Engineer: A threonine on a strand, the first of four in a row, marks this site on the bacterial large ribosomal subunit protein bL17. The binder is a nanobody.

Target: MKHGLKQRKLNRTSSHRLALLKNLSISLIKHETITTTTEKAKELRPFIEKLITKAKSDNLSNRKYILSKLFNNKEACQKLFSEISVQQKDRNGGYTRIIKKGNRFGDFAHTSIIQFVK

Starting binder: EVQLVESGGGVVQPGRSLRLSCAASGFTISDNSMHWVRQAPGKGLEWIGYIYGTGLKRYNPSLKSLVTISRDDSTNTLYLQMNSLRAEDTAIYYCAKSSPTFHAGMIPGGAEYWGKGTLVTVSS

Structure prediction before any mutation:
Amino acid sequence: MKHGLKQRKLNRTSSHRLALLKNLSISLIKHETITTTTEKAKELRPFIEKLITKAKSDNLSNRKYILSKLFNNKEACQKLFSEISVQQKDRNGGYTRIIKKGNRFGDFAHTSIIQFVK
Amino acid sequence: EVQLVESGGGVVQPGRSLRLSCAASGFTISDNSMHWVRQAPGKGLEWIGYIYGTGLKRYNPSLKSLVTISRDDSTNTLYLQMNSLRAEDTAIYYCAKSSPTFHAGMIPGGAEYWGKGTLVTVSS
């Protein structure tokens, strides 16, 4: 049985989490590798991989969809269509890898690199 | 050439508010993750929060109700507003710059550049 308070909290925090995912996506597209918490890297993976799959078909509908997910960032959108999706044309998913980072004794135990697979 | 200079520290009475500034030069603060970190006497570093991108902010949950991070992109200045200060808030407060690709909290090992810090003493 689900708690109603948890659902209410998830609904209120989901817009903040979506904004974070959009910002992380833009940074990942720009730099092709980023570091974040392992939890956020795992959450970012399906989000960005859906955009890559959409970007394999360059049409107005898909451009509008991707722009809406990237704060209308035209530079990120263009890179997704012209570079990243082309690099991933022979894959059906699995476009990213998550590498757990940091030492086993300290500050980075819950930090991961997420990057595009070559 | 990267430089971070904190100011606004000093002695303040409990219950008062204080705003710290961090003047940045040699880079654009809006293109980077900018953090506040503090170190109480005899303690380790404690991450306060960061600001990045379109103004996305995140805070240490234990400090969230007490602090606000902001920035002024036209003056390349980062701010920390602290309210209802207590003796336990006595610390050296540092601003720090991390890589544009570093988006994790609890940053001590992830910071590229640190300011020298500004001392805040909360004392009656």

How do they meet?

Analyst: The structures and the effects of each mutation all come from computed predictions, not measurements. Numbering runs sequentially along each chain, with no antibody scheme. In the binder's CDR3 loop, residues 101 to 104 lie along that strand, making backbone hydrogen bonds to the threonine, target Thr35. In CDR2, Tyr52 and Leu56 rest on a target helix, at Asn23 and Leu20 respectively.

Engineer: I need a binder at least as good as the start. Does the Thr101Ile variant clear that bar?

Analyst: No, it is predicted to fall short. Binder Thr101 sits against target His31 and Ile34 while its backbone bonds to Thr35. Isoleucine replaces the hydroxyl with a larger hydrocarbon branch, which may crowd the strand, but the variant has no reliable pose to confirm that.

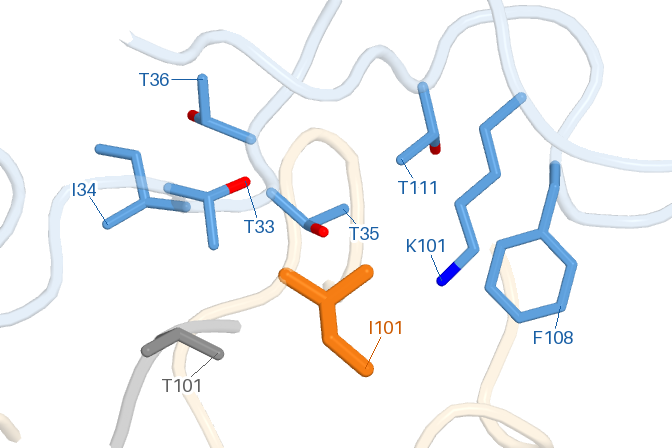
Thr101Ile laid onto the earlier pose near target Ile34 and Thr35, with the old side chain gray, the new one orange and target residues blue. These views use one predicted model apiece and draw its polar contacts as dashes; the text counts only contacts that most of the models share.

Engineer: Is His103Asn something I'd regret ordering, binding-wise?

Analyst: Probably; predicted binding gets worse. Binder His103 nestles among target Leu24, Ser27 and Ile34, hydrogen-bonds to Ser27, and bonds through its backbone to Thr35 and Thr36. The variant cannot be placed with confidence. Asparagine is also polar, but may fill this space less well than a ring.

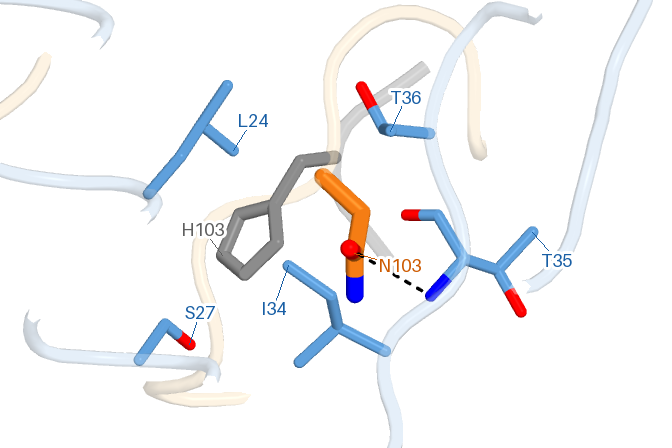
His103Asn beside target Leu24, Ser27 and Ile34.

Engineer: Would Leu56Met with His103Ser tighten or loosen the grip on the target?

Analyst: Loosen it, by the prediction. Flexible methionine replaces the leucine on target Leu20, and little serine replaces the ring between the target's helix and strand. No dependable pose emerges. Losing histidine again is a plausible cause, though the mutations cannot be judged separately.

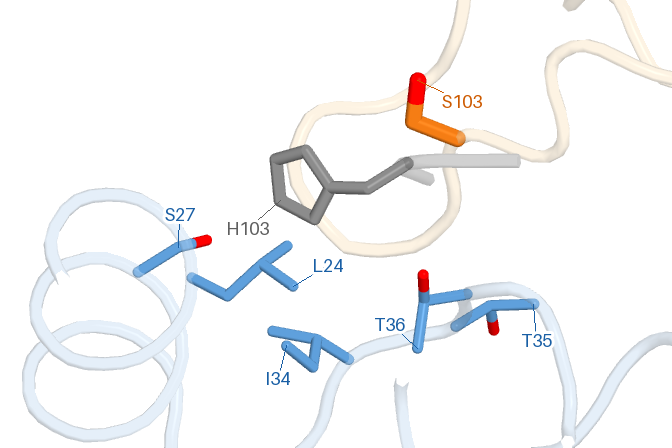
His103Ser laid onto the earlier pose, with target Leu24, Ser27 and Ile34.

Engineer: Is the Ala104Leu variant worse at binding than the running best?

Analyst: Yes, it is predicted to be worse. Binder Ala104 puts just a methyl group against target Thr36. Leucine may be too bulky so near the strand, although its placement is too uncertain to show a clash.

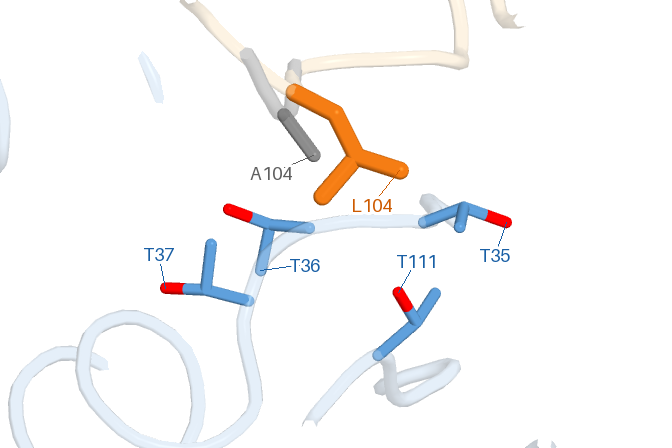
Ala104Leu beside target Thr35, Thr36 and Thr37.

Engineer: Is complex formation favoured or disfavoured by Phe102Leu?

Analyst: Disfavoured, as computed. Binder Phe102 lies against target Thr35, and with leucine the binder has no trustworthy pose. A flat ring may cover the strand better than a branched chain. The start remains the running best.

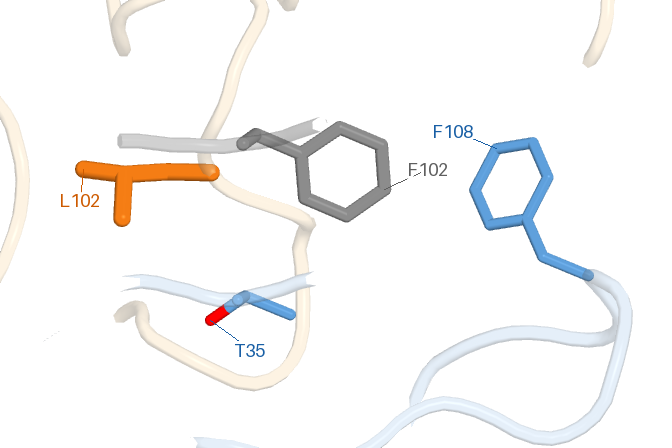
Phe102Leu with target Thr35 and Phe108.

Engineer: What's the likely effect of Arg58Glu?

Analyst: A large gain in predicted binding. Arg58, in CDR2, only grazes target Leu20, whereas glutamate forms a salt bridge with target Lys40. Reversing the charge probably turns an unfavourable neighbour for that lysine into a partner. This variant becomes the running best.

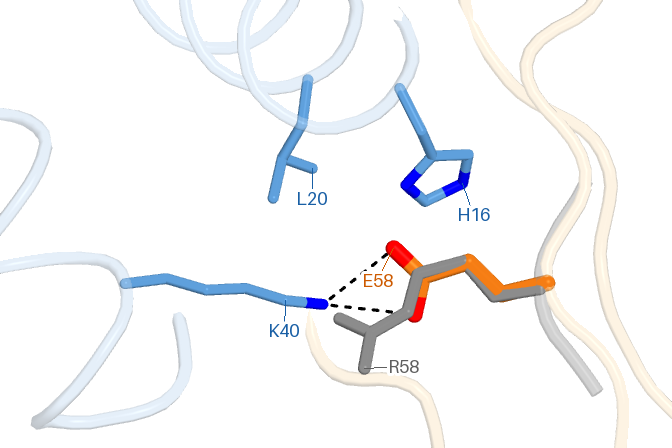
Arg58Glu with target His16, Leu20 and Lys40.

Engineer: Does Tyr52Leu with Phe102Trp at least match that new running best?

Analyst: No, its predicted binding falls short. Binder Tyr52 leans on target Asn23, but leucine finds no lasting contact. Tryptophan still covers target Thr35. The pose shifts, and binder Thr54 loses its backbone hydrogen bond to target Asn23 and its contact with Phe71. Either change in size could be unseating CDR2.

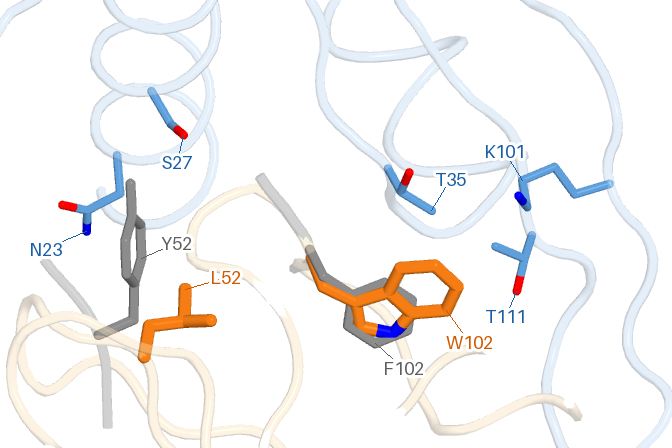
Tyr52Leu and Phe102Trp with target Asn23, Ser27 and Thr35.

Engineer: Would I regret ordering Phe102Val with Ile107Ser?

Analyst: Probably; binding is expected to weaken. Valine hardly reaches target Thr35, which phenylalanine covers. In CDR3, Ser107 meets target Phe105 where isoleucine has no stable contact, and binder Trp47 picks up target Phe108. Lost strand coverage may outweigh those additions, but neither mutation is isolated.

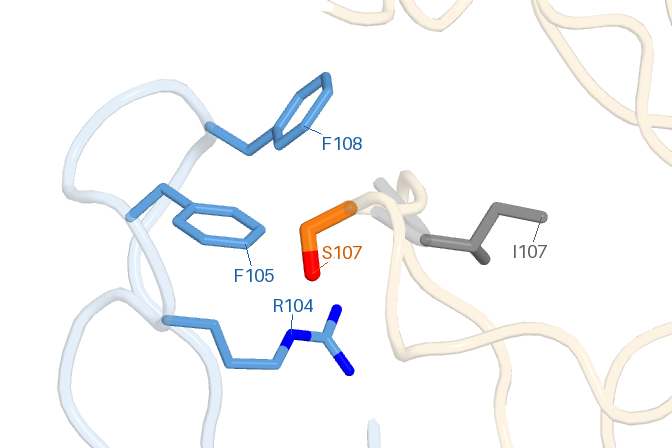
Ile107Ser near target Phe105 and Phe108, with the old binder laid onto the new pose.

Engineer: Would Gly105Pro tighten or loosen the grip?

Analyst: Tighten it, according to the prediction. Gly105 in CDR3 has no consistent partner, while proline rests against Phe108 on a target loop, as binder Trp47 now does too. Proline offers nonpolar surface and restricts the backbone, and either could help. It joins Glu58 in the running best.

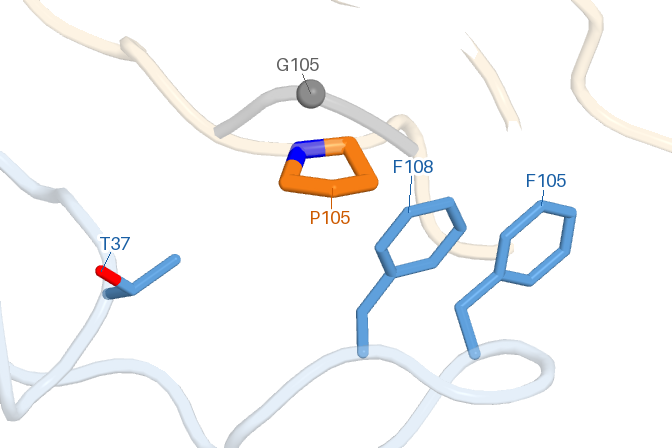
Gly105Pro with target Thr37, Phe105 and Phe108.

Engineer: Is the His103Pro variant worse at binding than the running best?

Analyst: Yes, worse as modelled. Proline still touches target Leu24 and Ile34 and keeps the backbone bond to Thr36, but the hydrogen bonds to Ser27 and Thr35 disappear. That fits a residue with neither a polar side chain nor a backbone NH. Binder Thr101, Ala104 and Pro105 also lose packing contacts, and a new hydrogen bond from binder Tyr52 to the backbone of target Asn23 apparently cannot compensate.

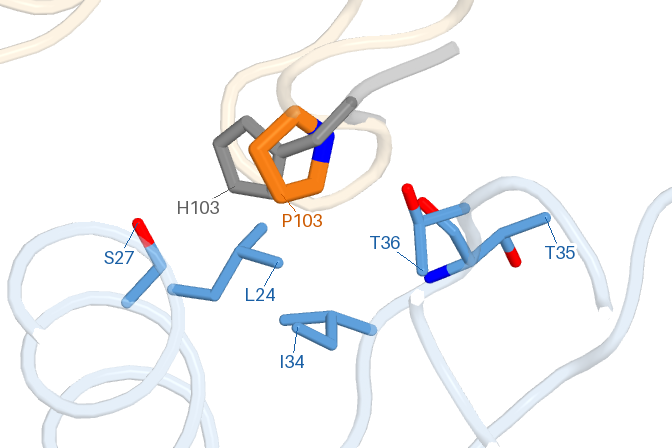
His103Pro with target Leu24, Ser27, Ile34 and Thr35.

Engineer: Is complex formation favoured or disfavoured by Glu58Tyr?

Analyst: Disfavoured, in the prediction. Tyrosine lies against target Lys40 but gives up the salt bridge, suggesting that touching this lysine is worth less than pairing with its charge.

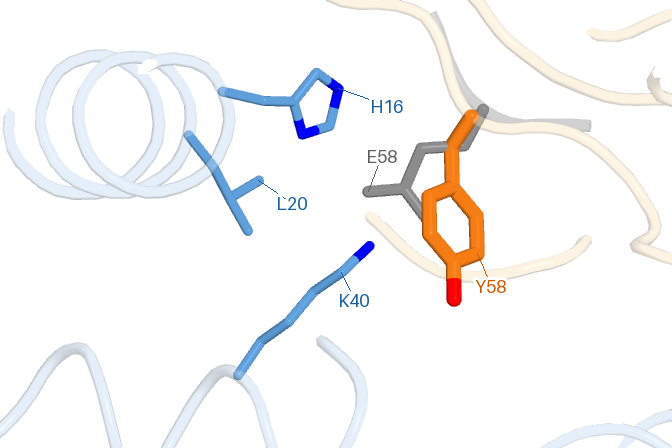
Glu58Tyr with target His16, Leu20 and Lys40.

Engineer: What's the likely effect of Pro105Asn?

Analyst: A loss in predicted binding. Asparagine finds no lasting partner, and target Phe108 loses both the binder's proline and its Trp47. A polar, more flexible residue seems less suited to this aromatic patch.

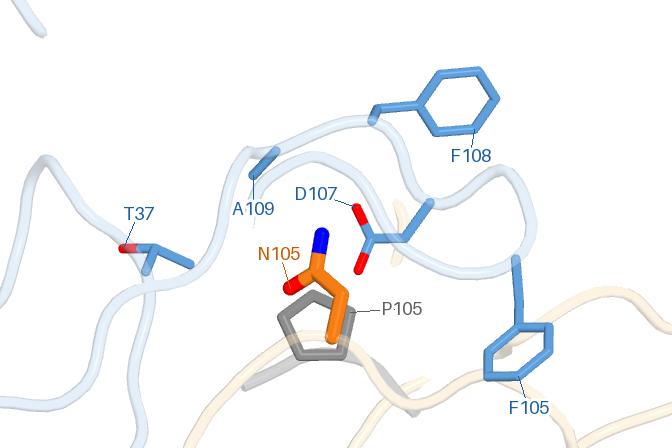
Pro105Asn with target Thr37, Phe105 and Phe108.

Engineer: Does the Glu58Asp variant clear the bar set by the running best?

Analyst: No, it is predicted to fall short. Aspartate keeps the salt bridge to target Lys40, yet binder Leu56 loses contact with target His16. With a side chain one carbon shorter, CDR2 may have to adjust to reach the lysine, so length appears to matter alongside charge. The running best keeps Glu58 along with Pro105.

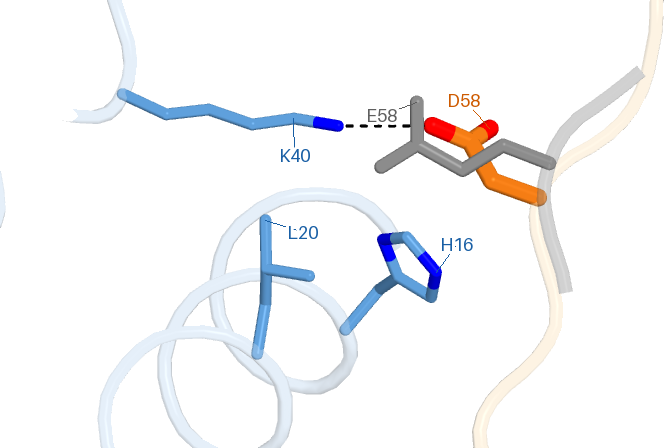
Glu58Asp with target His16, Leu20 and Lys40.

Engineer: Is Thr101Gly something I'd regret ordering?

Analyst: Not really; predicted binding is about the same. Glycine gives up threonine's contacts with target His31 and Ile34, and binder His103 also leaves Ile34, but the backbone bond to target Thr35 survives. This position seems to contribute mainly through its backbone. The running best keeps threonine.

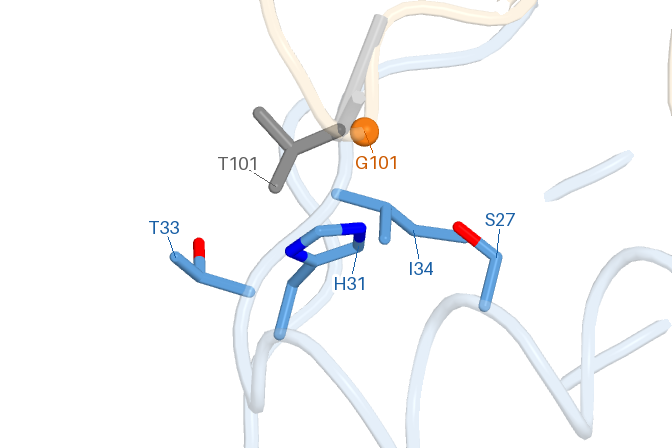
Thr101Gly with target His31, Thr33 and Ile34.

Engineer: Would Pro100Asn with Pro105Tyr tighten or loosen the grip?

Analyst: Loosen it greatly, as computed. Binder Pro100 only brushes target Ser27 and His31, whereas asparagine settles against His31. Binder Tyr105 meets target Thr37 in place of Phe108. These contacts hardly explain so large a loss; removing both prolines may leave CDR3 less able to hold its shape.

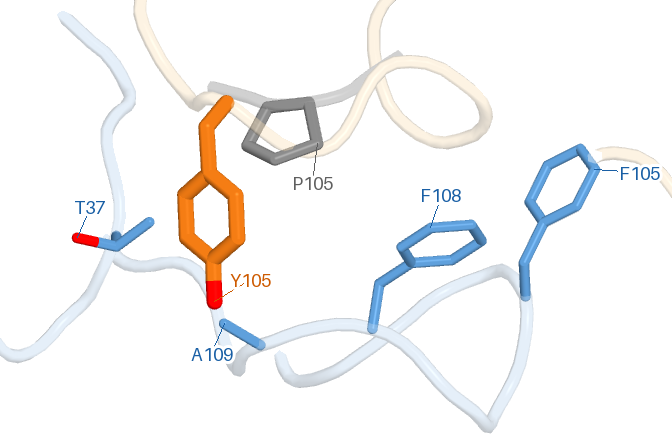
Pro105Tyr with target Thr37, Phe105 and Phe108.

Engineer: Is Lys57Thr with Ile107Arg worse at binding than the running best?

Analyst: No, it is predicted to be better. In CDR2, Lys57 just skims target His16, while Thr57 makes a backbone hydrogen bond to it. Binder Ile107, by now touching target Phe105, gives way to an arginine against target Phe108; arginine's long chain and flat tip can suit an aromatic ring. Binder Pro108 also meets that ring as Trp47 and Pro105 leave it, and binder Thr54 gains packing against target Asn23. Both mutations are carried forward, with their shares of the gain unknown.

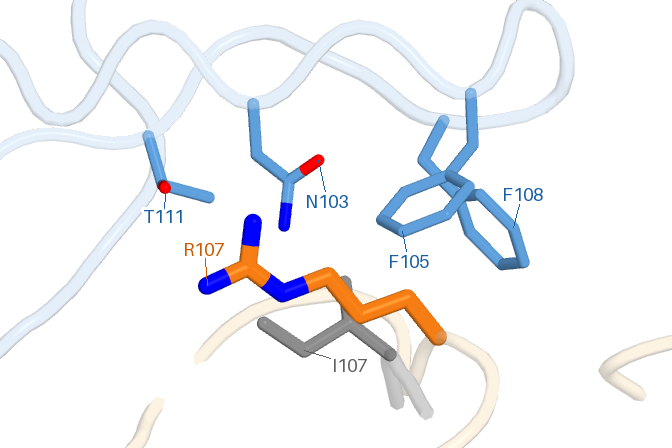
Ile107Arg with target Asn103, Phe105 and Phe108.

Engineer: Is complex formation favoured or disfavoured by Met106Tyr with Arg107Thr?

Analyst: Disfavoured, by the prediction. Binder Met106 scarcely contacts target Phe108, and tyrosine finds target Phe105. Threonine, however, only grazes target Asn103, and target Phe108 loses both the binder's arginine and its Pro108. Uncovering that ring may be the cost, though either mutation could contribute.

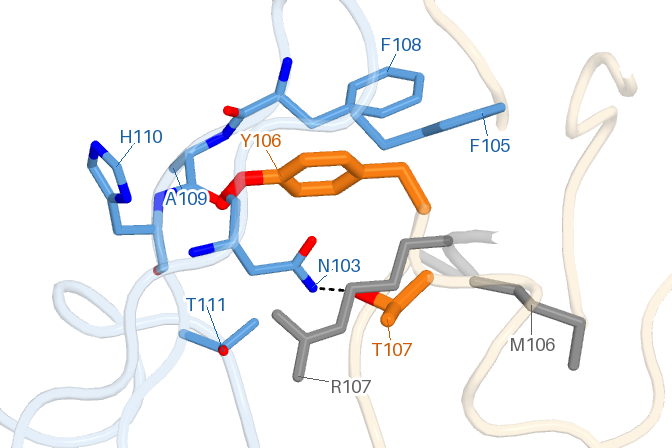
Met106Tyr and Arg107Thr with target Asn103, Phe105 and Phe108.

Engineer: Which design comes out best overall?

Analyst: The one carrying Lys57Thr, Arg58Glu, Gly105Pro and Ile107Arg. Its predicted binding is far better than the start's, and its interface is modelled with confidence.

Final binder: EVQLVESGGGVVQPGRSLRLSCAASGFTISDNSMHWVRQAPGKGLEWIGYIYGTGLTEYNPSLKSLVTISRDDSTNTLYLQMNSLRAEDTAIYYCAKSSPTFHAPMRPGGAEYWGKGTLVTVSS

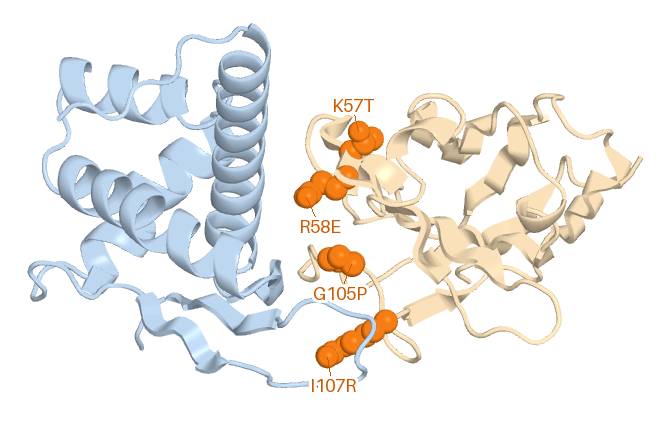
The final complex, with the target pale blue, the binder pale orange and side chains that differ from the start as orange spheres.

Engineer: So what does this target want from a binder?

Analyst: The predictions favour a CDR3 that pairs with the target strand at Thr35 through the backbones of binder residues 101 and 103. They prefer threonine or glycine at 101, phenylalanine at 102, a small alanine at 104, and histidine at 103, whose ring both packs and hydrogen-bonds to target Ser27.

In CDR2, they favour glutamate at 58, with the charge and reach for target Lys40, while binder Tyr52, Thr54, Leu56 and Thr57 line the target helix from His16 to Leu24. They also favour proline at binder 105 and cover for target Phe108, supplied in the best design by binder Arg107 and Pro108.

They argue against extra bulk at binder 101 or 104, replacing the rings at 102 or 103, losing the negative charge or shortening the side chain at 58, and stripping the prolines from 100 and 105 together.